# Reading nanobody mutations against a DUF86 protein

The nanobody in this tutorial covers a patch of helices and a connecting loop on a DUF86 domain-containing protein from Candidatus Desantisbacteria. The surface mixes glutamates with basic, aromatic and small nonpolar side chains.

Target: MKDEDKDKFFIHSIFEEIKKIENFVENETYATFIKDEKLQYAIYKAFENIGEASKNISTGLKEKHTDIPWRELAGLRDKLSHGYFGIDCERIWEAVHRDVPAVKAGIEKLINE

Starting nanobody: QVQLVESGGGLVQAGGSLRLSCAASGRTHILVGTGWFRQAPGKEREIVGAIKFVRNKLYYADSVRGRVTISRDYAQNTVYLQMNSLKPEDTAVYYCAAVDRGGGRVATRPEDYAYWGQGTQVTVSS

Predicted complex (target, then binder):
């Protein structure tokens, strides 16, 4: 598989995980989110998948699209947890409303190239 | 515990452009959307446009559609209202507002918004 085909696969994977997050939170507030442990884990797992997919994307593509915060995406899982002890709900909720919309905009451009 | 501060207002000639900024501080992680409202002398406060952060859902009032654009600076936690082709009837105090709850649609009524800025004057001369 050429790097170009591999990059397209992982870019699409990131886009699909973003769409999952958007669906999960569509009718939620911070107050309902912090009471729903299943939802918290589902969103955290989606961010894990995004981070892993971003690590598999070629350096060449990343250098062409610096508007996407690739390094932050790759480390996102670690920033969204209290390490061993669990999930940081405030940071997850912030990422859903800040990072996800920002990344989605860049990913959509890549998909349409 | 959420503070909103507008900036970028001023005097501009008809046909000109302005970009208003809404900077949010405090407990901003609870916010799910931002709206821009305006109030001209003797008129009711009216929606100009709004964004719901999930999916970047946008709404623009008919009176400004095609002339305004809402965008975000995610790093600075700031929402912008870019206004082009300004007309004297756009003269008003412009307010930034934010919402911490809601369903899947963009909030458009002033009573839907929990947090408000102090406003910034925009004056469009003919």

Numbering runs sequentially along each chain, without an antibody scheme. All structures and binding effects here are computed, not measured. Each variant mutates the baseline, the best nanobody so far, and is compared with it.

## V54T and N56W

Before ordering V54T with N56W, should we expect binding to suffer?

Result: Yes, predicted binding suffers badly. In the baseline's CDR2, V54 rests against target E22, V25 and H97, while N56 hydrogen-bonds to the backbone of target P101. The variant cannot be placed reliably, and neither the polar threonine nor the bulky tryptophan can be blamed alone.

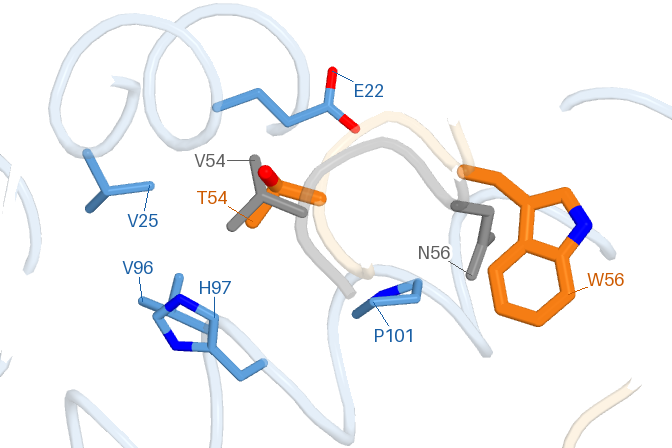
V54T and N56W near target E22, V25, H97 and P101, with old side chains gray, new ones orange and target residues blue. The close-ups each come from a single predicted structure, whose polar contacts are dashed; a bond that most other predictions lack is treated as absent in the text.

## H29E and N56F

Can H29E with N56F out-bind the baseline in the model?

Result: No, it falls far short. H29 in CDR1 touches target Y30 and E90, and its backbone hydrogen-bonds to target W93. Glutamate might repel E90, but the variant's position is uncertain and N56F may also contribute.

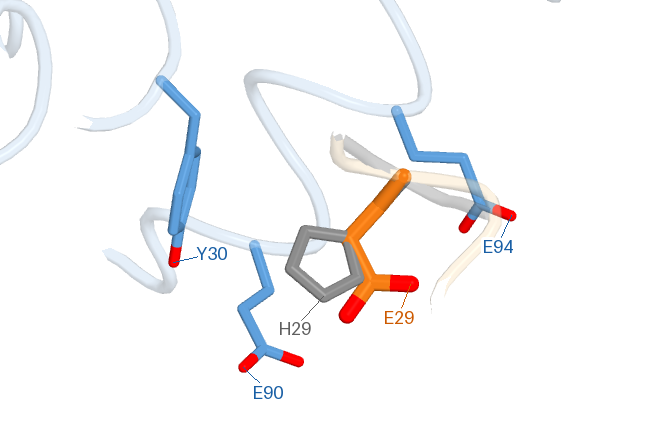
H29E laid onto the earlier design's pose, beside target Y30, E90 and E94.

## V54Y

What is the predicted effect of V54Y on binding?

Result: Decline, and a large one. No dependable binding arrangement emerges. Tyrosine is probably too big for valine's place among target E22, V25 and H97.

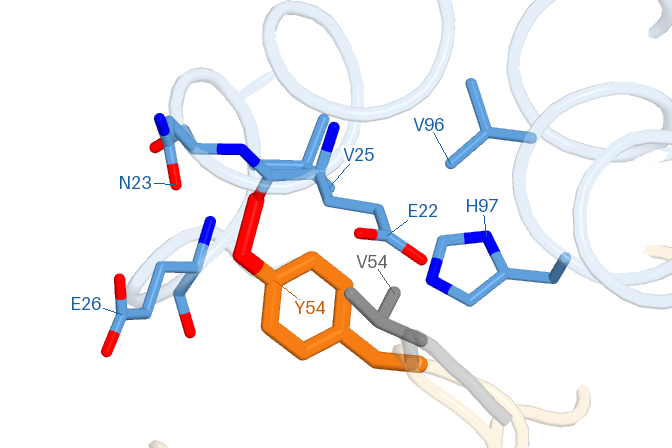
V54Y among target E22, V25, E26 and H97.

## N56E

Is N56E expected to hurt binding?

Result: No, it is essentially neutral. Glutamate trades the hydrogen bond to target P101 for packing against that proline, perhaps a fair exchange. Framework Y74 also loses contact with target R98. The baseline keeps N56.

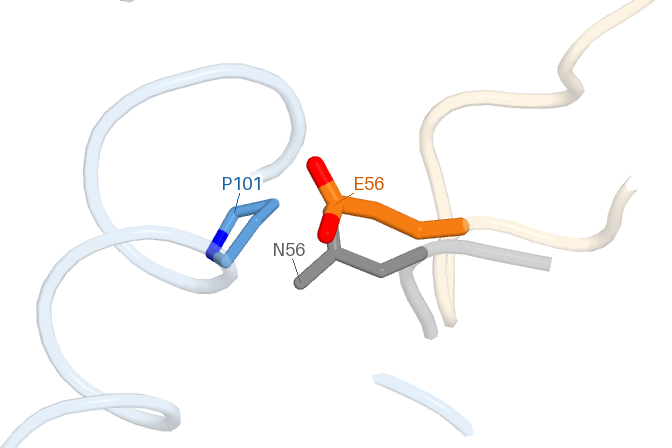
N56E beside target P101.

## I30V and V54Y

Can I30V with V54Y beat the baseline's predicted binding?

Result: No, it trails by a wide margin. Binder I30 normally leans on target Y30, but the variant yields no trustworthy complex. V54Y alone does similar damage, so the effect of shortening I30 stays hidden.

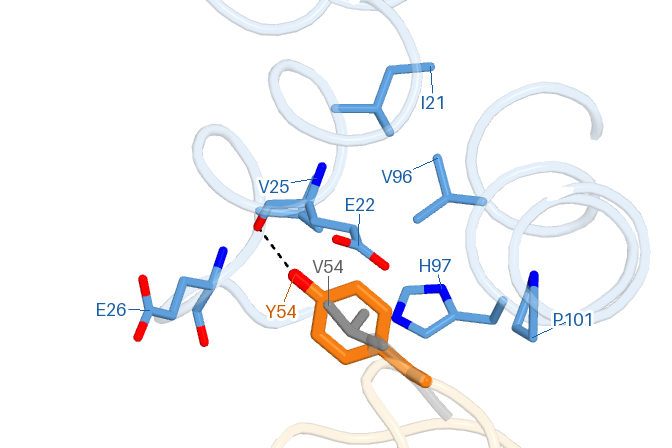
V54Y surrounded by target I21, E22, V25, V96 and H97.

## K57S

Which word describes the predicted binding change from K57S?

Result: None. K57 in CDR2 forms a salt bridge with target E26, whereas serine makes no lasting contact. The bridge seems dispensable, possibly because binder R55 also pairs with E26. The baseline stands.

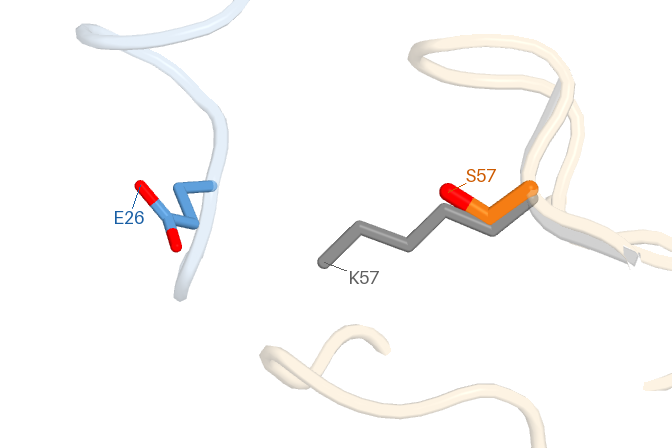
K57S beside target E26.

## R55S and G103T

Would ordering R55S with G103T cost us predicted binding?

Result: Yes, a great deal. Binder R55 forms salt bridges with target E22 and E26 and a hydrogen bond with N23, while G103 in CDR3 only grazes target E26 and N27. The variant has no reliable placement. Losing arginine's network is a plausible cause, though threonine could also strain CDR3.

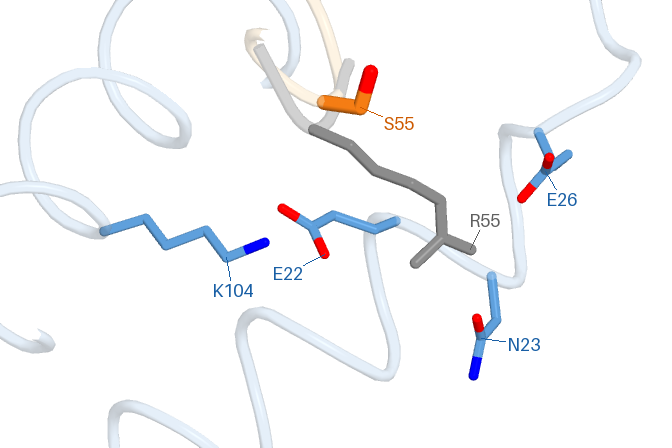
R55S laid onto the earlier design's pose, near target E22, N23, E26 and K104.

## N56G

Is N56G predicted to out-bind the baseline?

Result: No, it falls short. Glycine gives up the contact with target P101, although binder K52 gains a hydrogen bond to the backbone of target E26. Binder Y74 leaves target R98, but it also does so with the neutral N56E, so the missing P101 contact or added flexibility is the likelier cause.

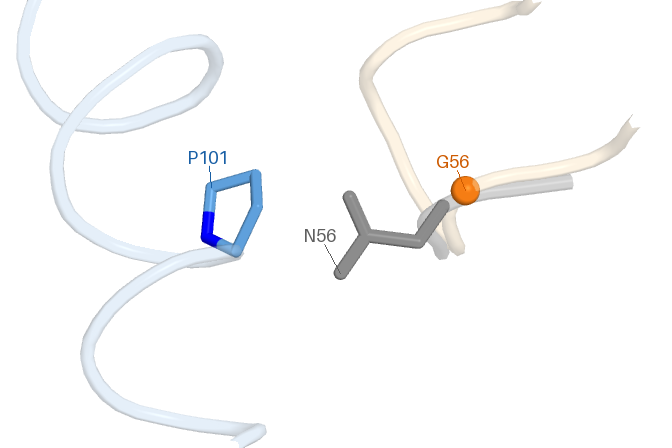
N56G beside target P101.

## D100V

What change in binding is computed for D100V?

Result: None. Both side chains at this CDR3 position merely brush target T29. Binder K52 gains a hydrogen bond to the backbone of target E26, and binder R101 meets T29, without net benefit. The starting design remains the baseline.

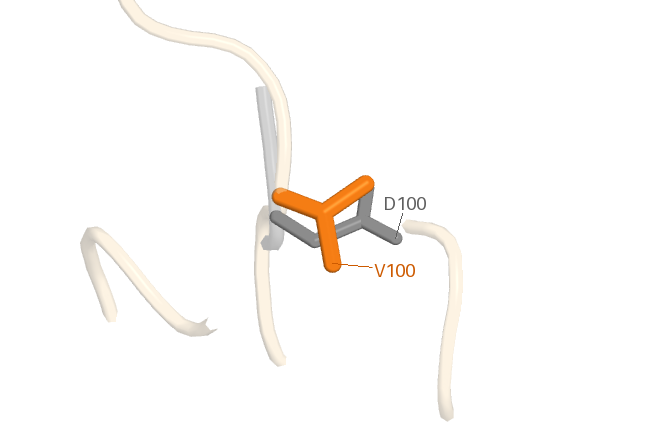
D100V, with no target residue close enough to draw.

## I30F and R55F

Should we expect I30F with R55F to harm binding?

Result: Yes, predicted binding drops steeply. The model cannot settle where this variant sits. Phenylalanine cannot reproduce R55's salt bridges to target E22 and E26, but a ring replacing I30 might also crowd target Y30.

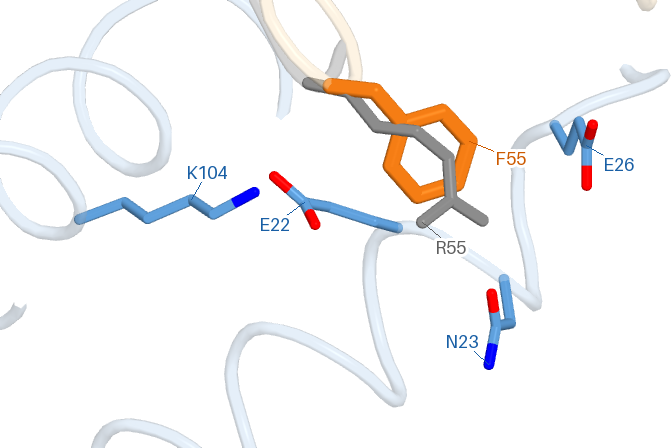
R55F near target E22, N23, E26 and K104.

## H29F and D100E

Can H29F with D100E surpass the baseline's computed binding?

Result: Yes, it can. F29 keeps target Y30 and E90 and adds E94, losing the backbone hydrogen bond to W93. Binder E100 lacks even aspartate's faint touch on target T29. Elsewhere, binder V32 reaches target W93, binder K52 hydrogen-bonds to the backbone of target E26, and binder I30 leaves target Y30.

The larger, less polar ring may cover this patch better, but neither mutation is tested alone. Both carry forward.

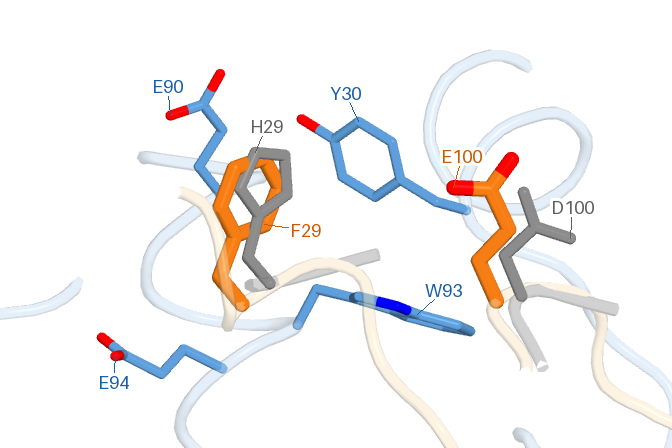
H29F and D100E with target Y30, E90, W93 and E94.

## F53I

What verdict sums up predicted binding after F53I?

Result: Decline, by a wide margin. F53 in CDR2 lies against target H97, and with isoleucine the complex becomes uncertain. A flat ring probably suits that histidine better than a branched chain does.

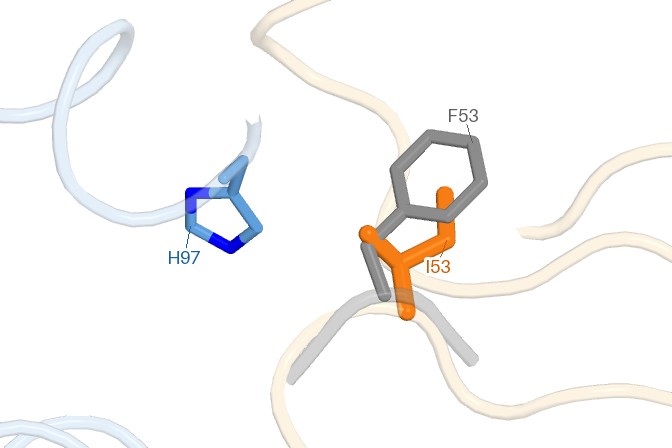
F53I beside target H97.

## F29I and R55K

Before F29I with R55K goes on an order sheet, is it predicted to weaken binding?

Result: Yes, modelled binding suffers. I29 trades target E94 for packing and a backbone hydrogen bond with W93. Binder I30 regains target Y30, and binder V32 loses W93. K55 keeps the bonds to target N23 and E26 but not the salt bridge to E22, which arginine's broader charged group may reach more easily. Either mutation could be responsible.

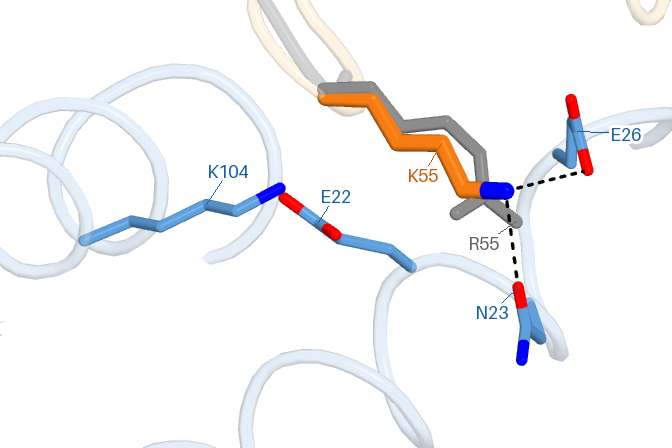
R55K near target E22, N23, E26 and K104.

## G102S

Can G102S out-bind the baseline in the prediction?

Result: Yes, it can, and it joins the baseline. Glycine skims target E28 and T29 and serine only skims E26, so direct contacts explain little. Binder N56 picks up packing and a hydrogen bond at target P101, and binder R101 settles against target T29. Serine may act by steadying CDR3.

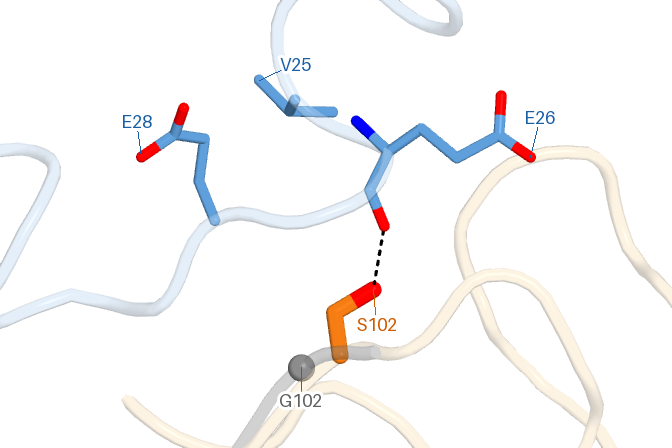
G102S near target V25, E26 and E28.

## V32A

Which verdict captures the computed binding effect of V32A?

Result: Improvement. Valine in CDR1 presses on target W93 and H97, while alanine hardly reaches H97. In CDR3, R101 now lies against target N27 and hydrogen-bonds to its backbone, S102 meets target V25, and G104 loses its backbone bond to N27. The smaller side chain may give CDR3 room to settle. V32A carries forward.

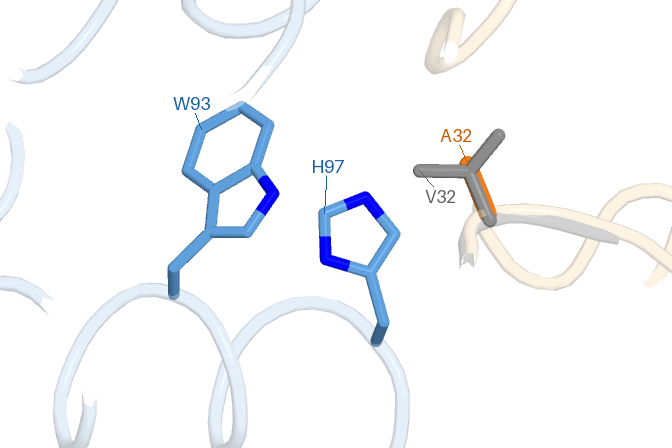
V32A beside target W93 and H97.

## F29Y

Does F29Y carry a predicted binding penalty?

Result: No, it is about neutral. Tyrosine keeps the ring's contacts with target Y30, E90 and E94 and adds a hydrogen bond to E90, which may only repay the cost of shedding water. The baseline keeps F29.

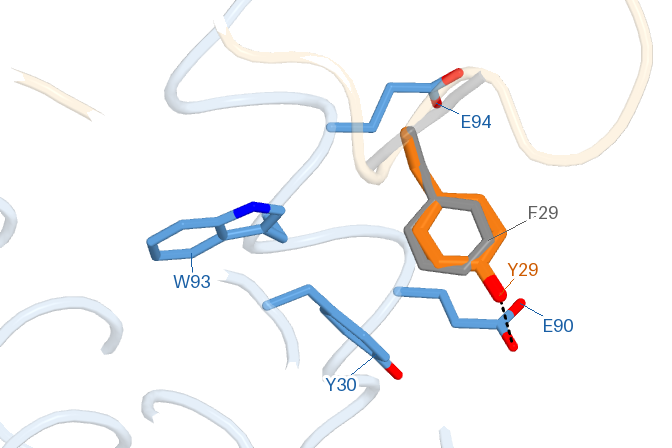
F29Y with target Y30, E90, W93 and E94.

## V54Y on the updated baseline

Can V54Y improve predicted binding in this setting?

Result: No, it falls far short. Valine here nestles against target E22 and V25, and tyrosine again leaves the nanobody without a credible position. The site apparently remains too tight for a ring.

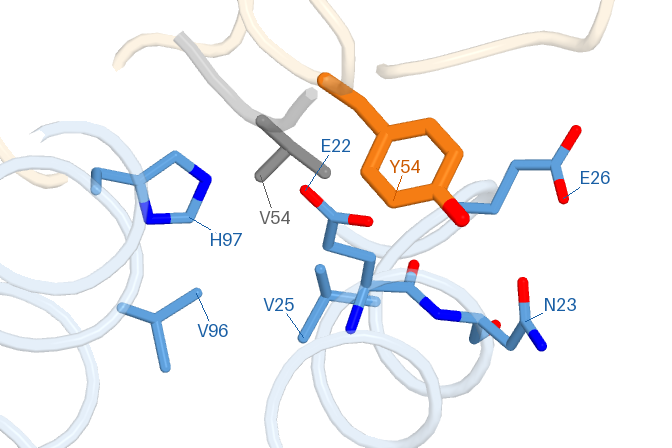
V54Y among target E22, V25, E26 and H97.

## What this target wants

The best design carries H29F, V32A, D100E and G102S. It is predicted to bind far better than the start, and its interface is modelled with confidence.

Final nanobody: QVQLVESGGGLVQAGGSLRLSCAASGRTFILAGTGWFRQAPGKEREIVGAIKFVRNKLYYADSVRGRVTISRDYAQNTVYLQMNSLKPEDTAVYYCAAVERSGGRVATRPEDYAYWGQGTQVTVSS

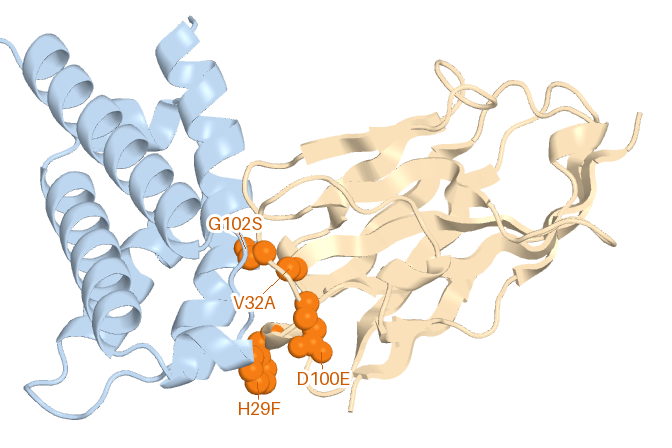
The final complex, with the target pale blue, the binder pale orange and side chains that differ from the start as orange spheres.

In this complex, binder S102 sits more snugly than when first introduced. It contacts target V25, W93 and H97, hydrogen-bonds to H97, and pairs backbones with N27 and E28. The framework contributes too, though it goes untested: R72 hydrogen-bonds to the backbone of target H97, and Y74 covers target R98, P101 and A102.

In CDR2, the predictions favor an aromatic ring at 53 against target H97, compact valine at 54, and a side chain at 56 that reaches target P101. They appear to favor arginine at 55 for target E22 and E26, although it only changes alongside other mutations. In the other loops, they favor phenylalanine or tyrosine at 29, small alanine at 32 and serine at 102. Binder positions 57 and 100 look tolerant.

The predictions argue against isoleucine at 53, tyrosine at 54 and glycine at 56 and, less certainly, against a negative charge at 29 or an uncharged side chain at 55.